Researcher: The target is a cupin domain-containing protein: MAAIGNPLSKTTATPNVNAVDAREIPELDPQPRDADGHGYVDFLASDKLSVGLAVWPRGATDHQRPHSEDEVYYVIEGRGTIRVADEDRLVQPGSLIFVGAGVEHRFHDIEDDLRVLVFWAPPHATRS

The starting antibody Fv, numbered sequentially along each chain, is: VH: QVQLVQSGAEVKKPGASVKVSCKAFGYTSTSKIMHWVRQAPGQGLEWVGWISLSDGEINYAQKFQGRVTMTRDTSISTAYMELSRLRSDDTAVYYCARKEIDQLTGERKEYWGQGTMVTVSS VL: DIQMTQSPSSVSASVGDRVTIACRASQSINNYLNWYQQRPGKAPQLLIYAASTLRSGVPSRFSGSGSGTDFTLTINSLQPEDFATYYCQQSIGFRSTFGGGTKLEIK

The predicted pose of the binder on its target:
């Protein structure tokens, strides 16, 4: 299997399951951006998990709604606060946050542009 | 250490409004949320809602939608809860509360105001 | 809003007894379940969070269990200071809900 991910959609394929699927995160550019400058790309998936990259510029509003998937955020760059349910926690590069299925959450008080890996289990459902 | 001091007891007639204040004193952590919880005499706790002191985001319990308004004045570290079209069953002690998590240890600390008795009677 | 059903509404027990209080959520709340203790005339105090994690300083005779929709608070070997009202609270979303409470009275 050629090492490809579809950053805009999940595809079903039967390629070589033993092939390495590797990405260079600094080379990814989440597009398109919404009116607040938020961008997201899914770039790696299997039938059990998926991985994306999210960006929020300084001062952006995070409008996300609860998901049916478990999530892990890993902050690559930036600073701000994440609200998970009724609790706030500061985030900075190296912060890792687990958010369980159905838990309301959002980033807020974004002080420096955020660049965040997002791990989903099960895979992020972009169409249902 | 955070201390929350609430405005004093109020007596109101049905149909009126009440505005309860909650002033924060002391060192604040990362949490920006102020909760409001009420308790009618002899009854259980009832979550009313919360307001974010940083950006004004609000979340109200479904039961209070349309009757409650939460506001804040960050310049004096004060949150407000206003309840309109009062009924006798709104008689309760109204608490403000903050929930804090120590970023290093994960220790949970909660700070509750002393409560404000609101009595609604004709 | 998520309804929290707490049972029993009251229980009468003696010092040294074991007491179990149940809390049921109307939909899954994973482990986002808190237990509070309230003494007469006082504000509530957090006892347990994340269904089973004791807040610092809470005696080990208290324990919490459960996930999803069914949760239990257990108090082993009741002490005089444990006679109070206990509330569960879900905190999975931005809008929270308390259970109806369980009054624990001395027999």
């Amino acid at each position: 299997m050629a090492a490809i991910g579809n950053p805009l959609s999940k595809t079903t394929a039967t390629p070589n399951v033993n092939a390495v699927d590797a990405r260079e995160i600094p080379e990814l550019d989440p597009q398109p951006r919404d009116a607040d400058g938020h961008g997201y790309v899914d770039f790696l998936a299997s039938d059990k998990l998926s991985v994306g990259l999210a960006v929020w510029p300084r001062g952006a509003t995070d409008h996300q709604r609860p998901h049916s998937e478990d999530e892990v955020y890993y902050v690559i760059e930036g600073r701000g606060t994440i609200r998970v349910a009724d609790e706030d926690r500061l985030v900075q590069p190296g912060s890792l946050i687990f958010v369980g299925a159905g838990v309301e959450h959002r980033f807020h008080d974004i002080e420096d542009d955020l660049r965040v890996l997002v791990f989903w289990a099960p895979p992020h459902a972009t169409r249902s | 250490q955070v201390q929350l001091v609430q405005s004093g007891a109020e007596v109101k007639k049905p149909g009126a409004s009440v505005k309860v204040s909650c002033k924060a004193f002391g060192y604040t952590s990362t949490s920006k949320i102020m909760h409001w919880v009420r308790q009618a005499p002899g009854q259980g706790l009832e979550w009313v809602g919360w307001i974010s002191l940083s950006d004004g985001e609000i979340n109200y319990a479904q039961k209070f939608q349309g009757r409650v308004t939460m506001t804040r004045d960050t310049s004096i570290s004060t949150a407000y809860m206003e309840l309109s079209r009062l009924r006798s069953d709104d008689t309760a002690v109204y608490y403000c509360a903050r929930k804090e998590i120590d970023q290093l240890t994960g220790e949970r600390k909660e700070y509750w105001g002393q409560g404000t008795m609101v009595t609604v009677s004709s | 809003d998520i309804q929290m059903t707490q049972s029993p509404s009251s229980v009468s027990a003696s010092v040294g007894d074991r007491v179990t209080i149940a809390c049921r959520a109307s939909q899954s709340i994973n482990n986002y379940l808190n237990w509070y203790q309230q003494r007469p005339g006082k504000a509530p105090q957090l006892l347990i969070y994340a269904a089973s994690t004791l807040r610092s300083g809470v005696p080990s005779r208290f324990s919490g269990s459960g996930s999803g929709t069914d949760f239990t608070l257990t108090i082993n070997s009741l002490q005089p200071e444990d006679f109070a009202t206990y509330y569960c609270q879900q905190s999975i979303g931005f809008r929270s809900t308390f259970g109806g409470g369980t009054k624990l009275e001395i027999k």

Modeller: All structures and binding effects here are computed predictions, not laboratory measurements.

Researcher: The first mutant is heavy-chain S52F + light-chain S91E. Ser52, in CDR-H2, hydrogen-bonds to target Arg83, while Ser91, in CDR-L3, grazes target Ala85 and Asp86. What happens?

Modeller: It is predicted to bind far more weakly, so the starting design remains the parent. No reliable pose emerges. Phenylalanine may crowd target Arg83, or glutamate may repel target Asp86, but neither replacement can be blamed individually.

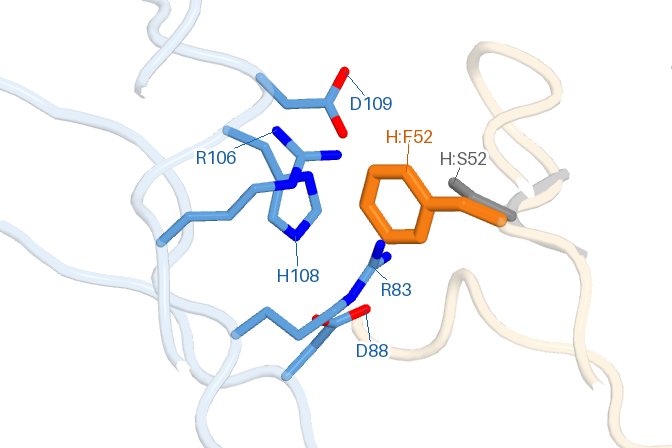
Heavy-chain S52F overlaid on the parent's pose near target Arg83 and Asp109, with the old side chain gray, the new one orange and target residues blue. Throughout, dashed lines are the polar contacts of just the one model drawn; the description keeps to bonds found in a majority of the models.

Researcher: Heavy-chain Gln103, in CDR-H3, lies against target Arg89 and Leu90 and hydrogen-bonds to the latter's backbone. What about Q103A?

Modeller: That is expected to reduce affinity, and glutamine stays. The mutant's placement is uncertain, but alanine presumably lacks the reach and polar group those contacts need.

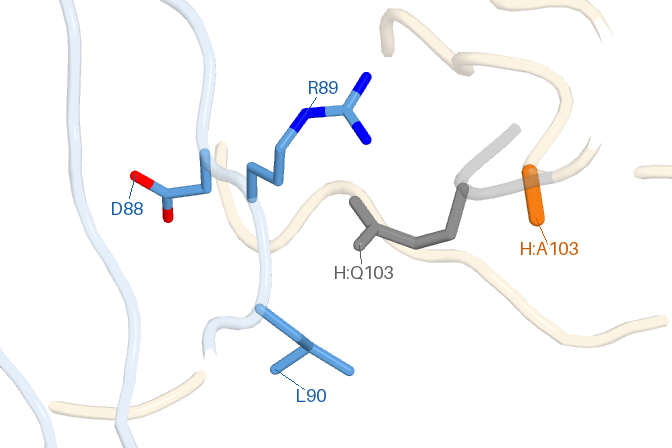
Heavy-chain Q103A beside target Asp88, Arg89 and Leu90.

Researcher: Heavy-chain K32R changes a CDR-H1 lysine whose backbone hydrogen-bonds to target Asp88. Does it matter?

Modeller: Predicted binding is about the same, so the parent stands. Arginine keeps the bond, as one might expect of a backbone contact.

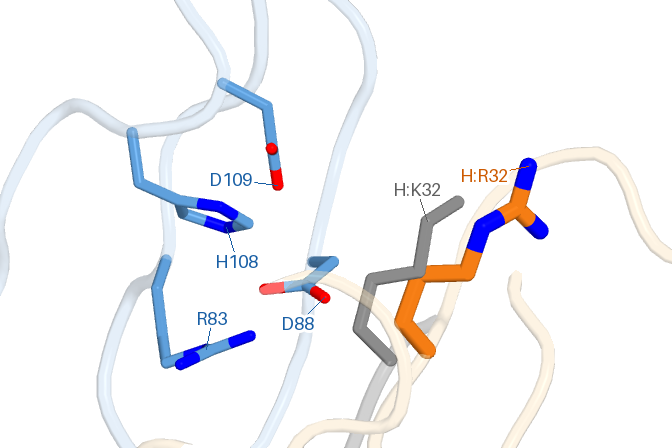
Heavy-chain K32R near target Arg83 and Asp88.

Researcher: What about heavy-chain I33L + S52N? Ile33, in CDR-H1, rests against target Arg83 and Asp86, and Ser52 bonds to that same arginine.

Modeller: The pair ties with the parent by the score and is not kept. Leucine preserves the packing, while asparagine bonds to target Asp109 instead. Heavy-chain His35 and light-chain Tyr32 gain hydrogen bonds to the target backbone, without evident benefit. Modest changes in shape seem tolerable here.

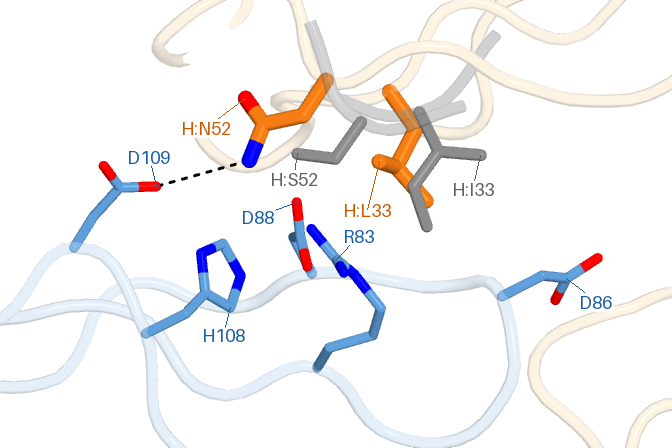
Heavy-chain I33L + S52N with target Arg83, Asp86 and Asp109.

Researcher: In CDR-L3, light-chain Ile92 contacts target Val103, and light-chain Gly93 skims target Ala85, Asp86 and Glu104. How does I92L + G93M fare?

Modeller: Expected affinity hardly moves, and neither replacement is retained. Leucine meets target Gly102 and Val103 and forms a backbone-to-backbone hydrogen bond with target Glu104, against which methionine settles. Extra contact need not mean tighter predicted binding.

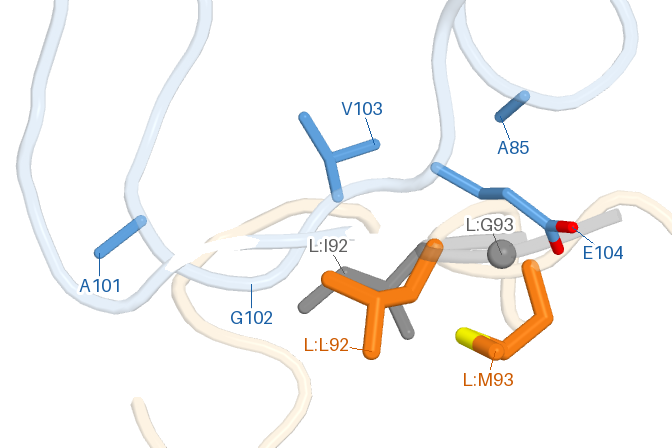
Light-chain I92L + G93M alongside target Gly102, Val103 and Glu104.

Researcher: And heavy-chain S54T + light-chain G93H? Ser54, in CDR-H2, hydrogen-bonds to target Asp109, and Gly93 has only those glancing contacts.

Modeller: This mutant is predicted to bind about as tightly as the parent, which stays. Threonine keeps the bond, probably because it also carries a hydroxyl. Histidine only brushes the target, and heavy-chain Ile101 loses contact with target Arg89.

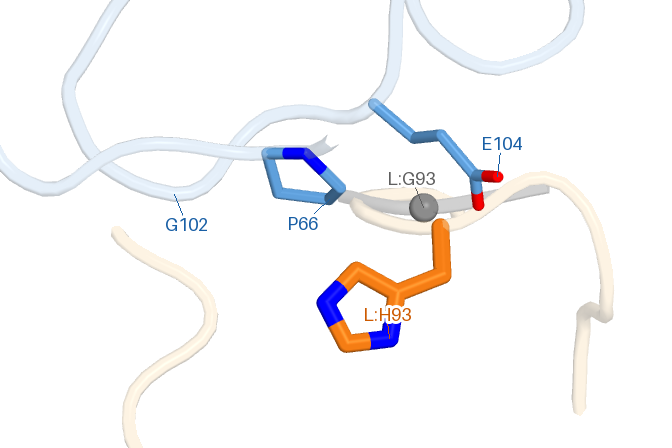
Light-chain G93H near target Pro66, Gly102 and Glu104.

Researcher: Heavy-chain Arg108, in CDR-H3, forms a salt bridge with target Glu87. What does R108N do?

Modeller: It is inferior by the score and is dropped. There is no dependable pose to inspect, but short, neutral asparagine cannot form that salt bridge, which is the likely cost.

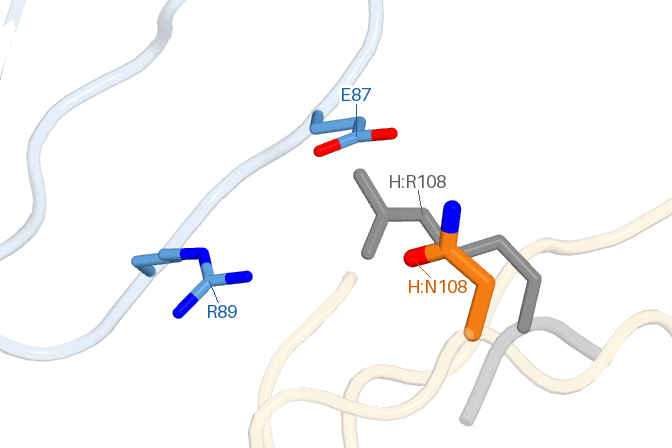
Heavy-chain R108N with target Glu87 and Arg89.

Researcher: Light-chain Phe94, in CDR-L3, nestles against target Arg83, Ala85, Glu104 and His105, and its backbone bonds to that glutamate. What about F94W?

Modeller: Predicted affinity is essentially unchanged, so phenylalanine remains. Tryptophan covers the same residues, hydrogen-bonds to target Glu104 and also reaches target Arg106. The patch apparently has room for a larger ring without rewarding it.

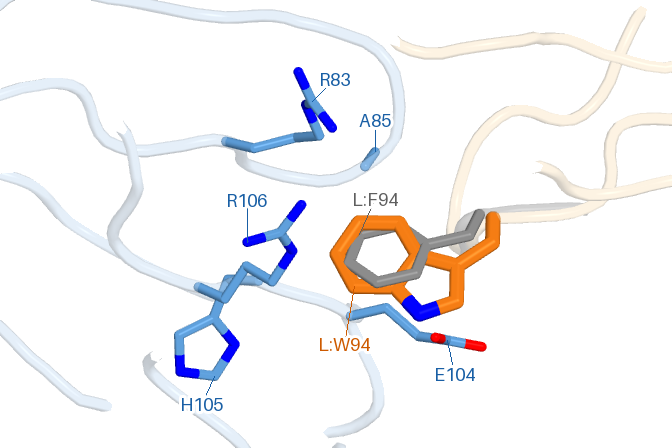
Light-chain F94W against target Arg83, Glu104, His105 and Arg106.

Researcher: Heavy-chain Ser31, in CDR-H1, only just reaches target Asp88. How does S31N fare?

Modeller: It is predicted to bind more tightly and becomes the parent. Asparagine hydrogen-bonds to the backbone of target Asp86 and Asp88 and lies against target Glu87, so its longer amide probably spans a gap that serine cannot. Elsewhere, heavy-chain His35 and Asp55 gain contacts while heavy-chain Lys32, Ser54 and Lys99 lose some, so the effect may not be purely local.

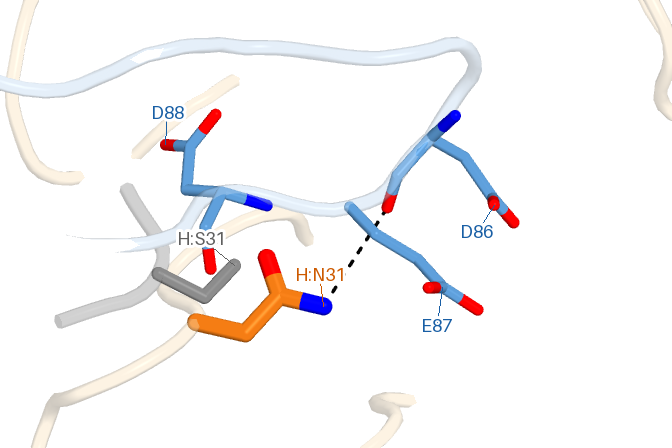
Heavy-chain S31N beside target Asp86, Glu87 and Asp88.

Researcher: Heavy-chain Gly106, in CDR-H3, makes no consistent contact with the target. What follows from G106D?

Modeller: The replacement is expected to enhance affinity and is carried forward. Aspartate forms a salt bridge with target Arg89, and heavy-chain Thr30 and Ile101 now lean on that arginine too. Giving its positive charge a partner plausibly explains the gain.

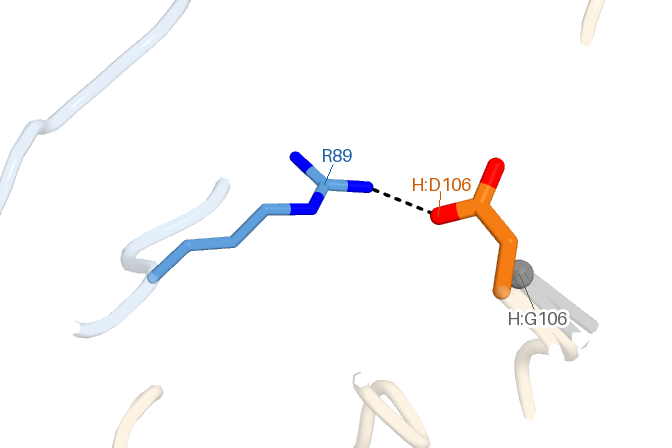
Heavy-chain G106D with target Arg89.

Researcher: What about heavy-chain I33H, where isoleucine sits against target Arg83 and Asp86?

Modeller: The mutant is far inferior by the score, so isoleucine stays. Histidine touches and hydrogen-bonds to target Arg83 and Asp88. However, heavy-chain Asn31 loses its contacts with target Asp86 and Glu87, and heavy-chain Thr30 leaves target Arg89. Since leucine is tolerated in the earlier pair, the rigid, polar ring may be unsettling its neighbours.

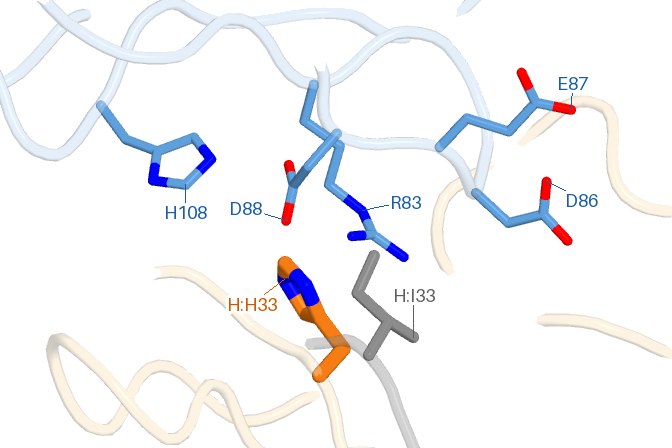
Heavy-chain I33H among target Arg83, Asp86, Glu87 and Asp88.

Researcher: Light-chain Ile29, in CDR-L1, has no lasting contact with the target. Does I29V change anything?

Modeller: Modelled binding stays level, and the parent is unchanged. Valine does not engage the target either, which probably explains the indifference.

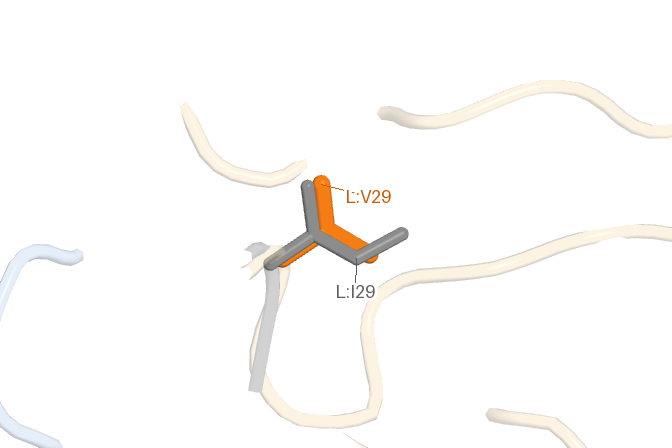
Light-chain I29V, with no target residue close enough to draw.

Researcher: And light-chain I29V + R95T? Like Ile29, Arg95 in CDR-L3 lacks a stable partner on the target.

Modeller: Together they are superior by the score, and both enter the parent. Valine still makes no regular contact, and threonine merely grazes target Glu104. Light-chain Phe94 gains packing against target Arg106, while heavy-chain Asn31 loses packing against target Asp88. Because I29V alone is neutral, R95T probably drives the gain, by itself or with valine. It may help the loop settle, though its direct contacts explain little.

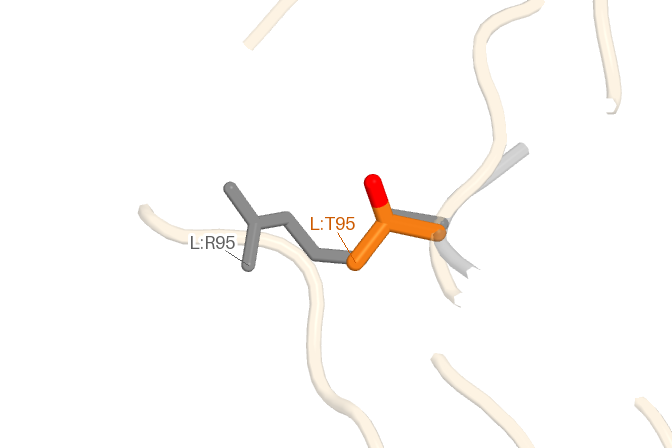
Light-chain R95T, with no target residue near enough to show.

Researcher: In this parent, light-chain Phe94 touches target Arg106 as well as its earlier partners. How does F94W do here?

Modeller: Now it is predicted to bind more weakly and is set aside. Tryptophan still hydrogen-bonds to target Glu104 and covers most of the patch, but misses target Arg106. The surrounding loop may now suit phenylalanine better, so a neutral result in one parent need not transfer to another.

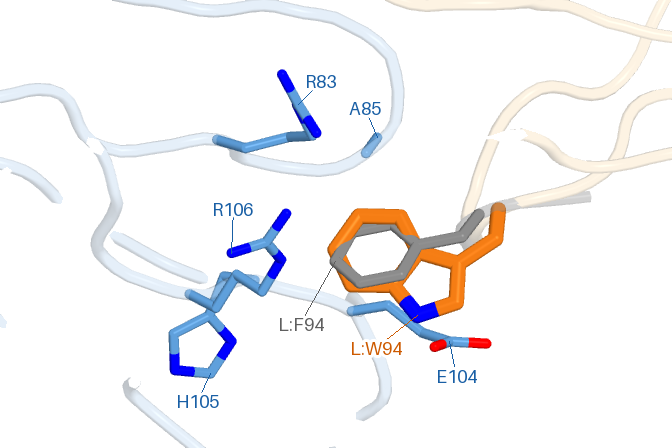
Light-chain F94W with target Arg83, Ala85, Glu104, His105 and Arg106.

Researcher: Heavy-chain Lys99, in CDR-H3, forms salt bridges with target Asp86 and Glu87 and lies along the latter. What about K99N?

Modeller: That is expected to reduce affinity, so lysine is kept. Asparagine scarcely reaches either acid, and heavy-chain Asn31 loses its bond to the backbone of target Asp88. Both length and positive charge seem useful here.

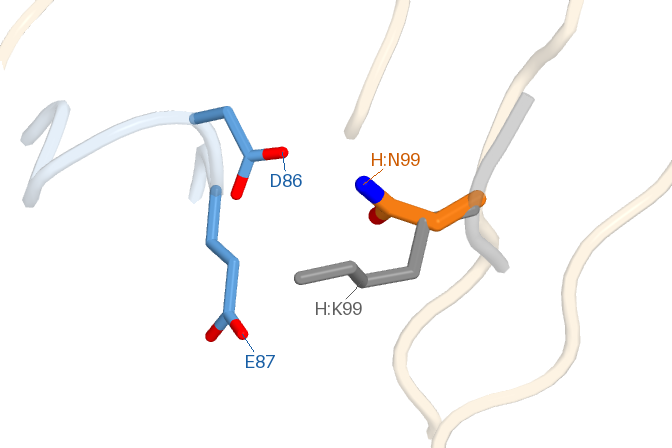
Heavy-chain K99N near target Asp86 and Glu87.

Researcher: Which design ranks highest overall?

Modeller: The one carrying heavy-chain S31N + G106D and light-chain I29V + R95T. It is predicted to bind far more tightly than the start, with moderate confidence in the modelled interface.

Its sequence is: VH: QVQLVQSGAEVKKPGASVKVSCKAFGYTSTNKIMHWVRQAPGQGLEWVGWISLSDGEINYAQKFQGRVTMTRDTSISTAYMELSRLRSDDTAVYYCARKEIDQLTDERKEYWGQGTMVTVSS VL: DIQMTQSPSSVSASVGDRVTIACRASQSVNNYLNWYQQRPGKAPQLLIYAASTLRSGVPSRFSGSGSGTDFTLTINSLQPEDFATYYCQQSIGFTSTFGGGTKLEIK

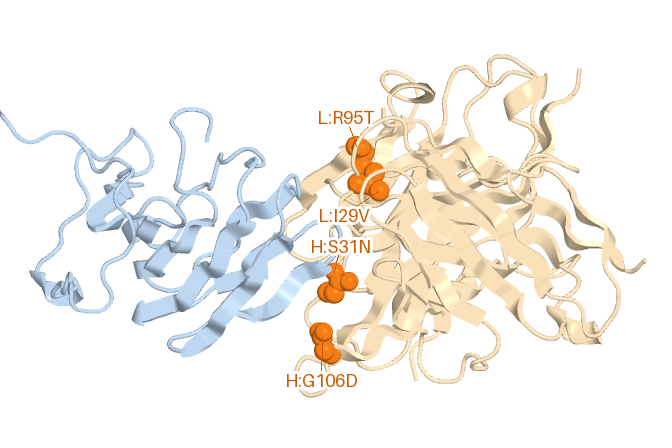
The whole final complex, with the target pale blue, the binder pale orange and side chains that differ from the start as orange spheres.

Researcher: What does this target want from a binder?

Modeller: The predictions favor matching charges along the target's stretch from Arg83 to Leu90. Long, positive side chains at heavy-chain 99 and 108 meet target Asp86 and Glu87. An acid at heavy-chain 106 pairs with target Arg89. Heavy-chain Asp55 and Glu57 pair with target Arg83 and Arg106, though no mutant tests them.

They also favor amides at heavy-chain 31 and 103 that reach the target's backbone, an aliphatic residue at heavy-chain 33, and probably a small polar one at heavy-chain 52. Phenylalanine at light-chain 94 suits the patch around target His105, with threonine apparently preferable to arginine at light-chain 95.

They argue against trading the long CDR-H3 contact residues for short, neutral ones, placing histidine at heavy-chain 33, or combining a bulky ring at heavy-chain 52 with an acid at light-chain 91. Tryptophan at light-chain 94 is neutral at best. Any new contact has to be weighed against what its neighbours lose.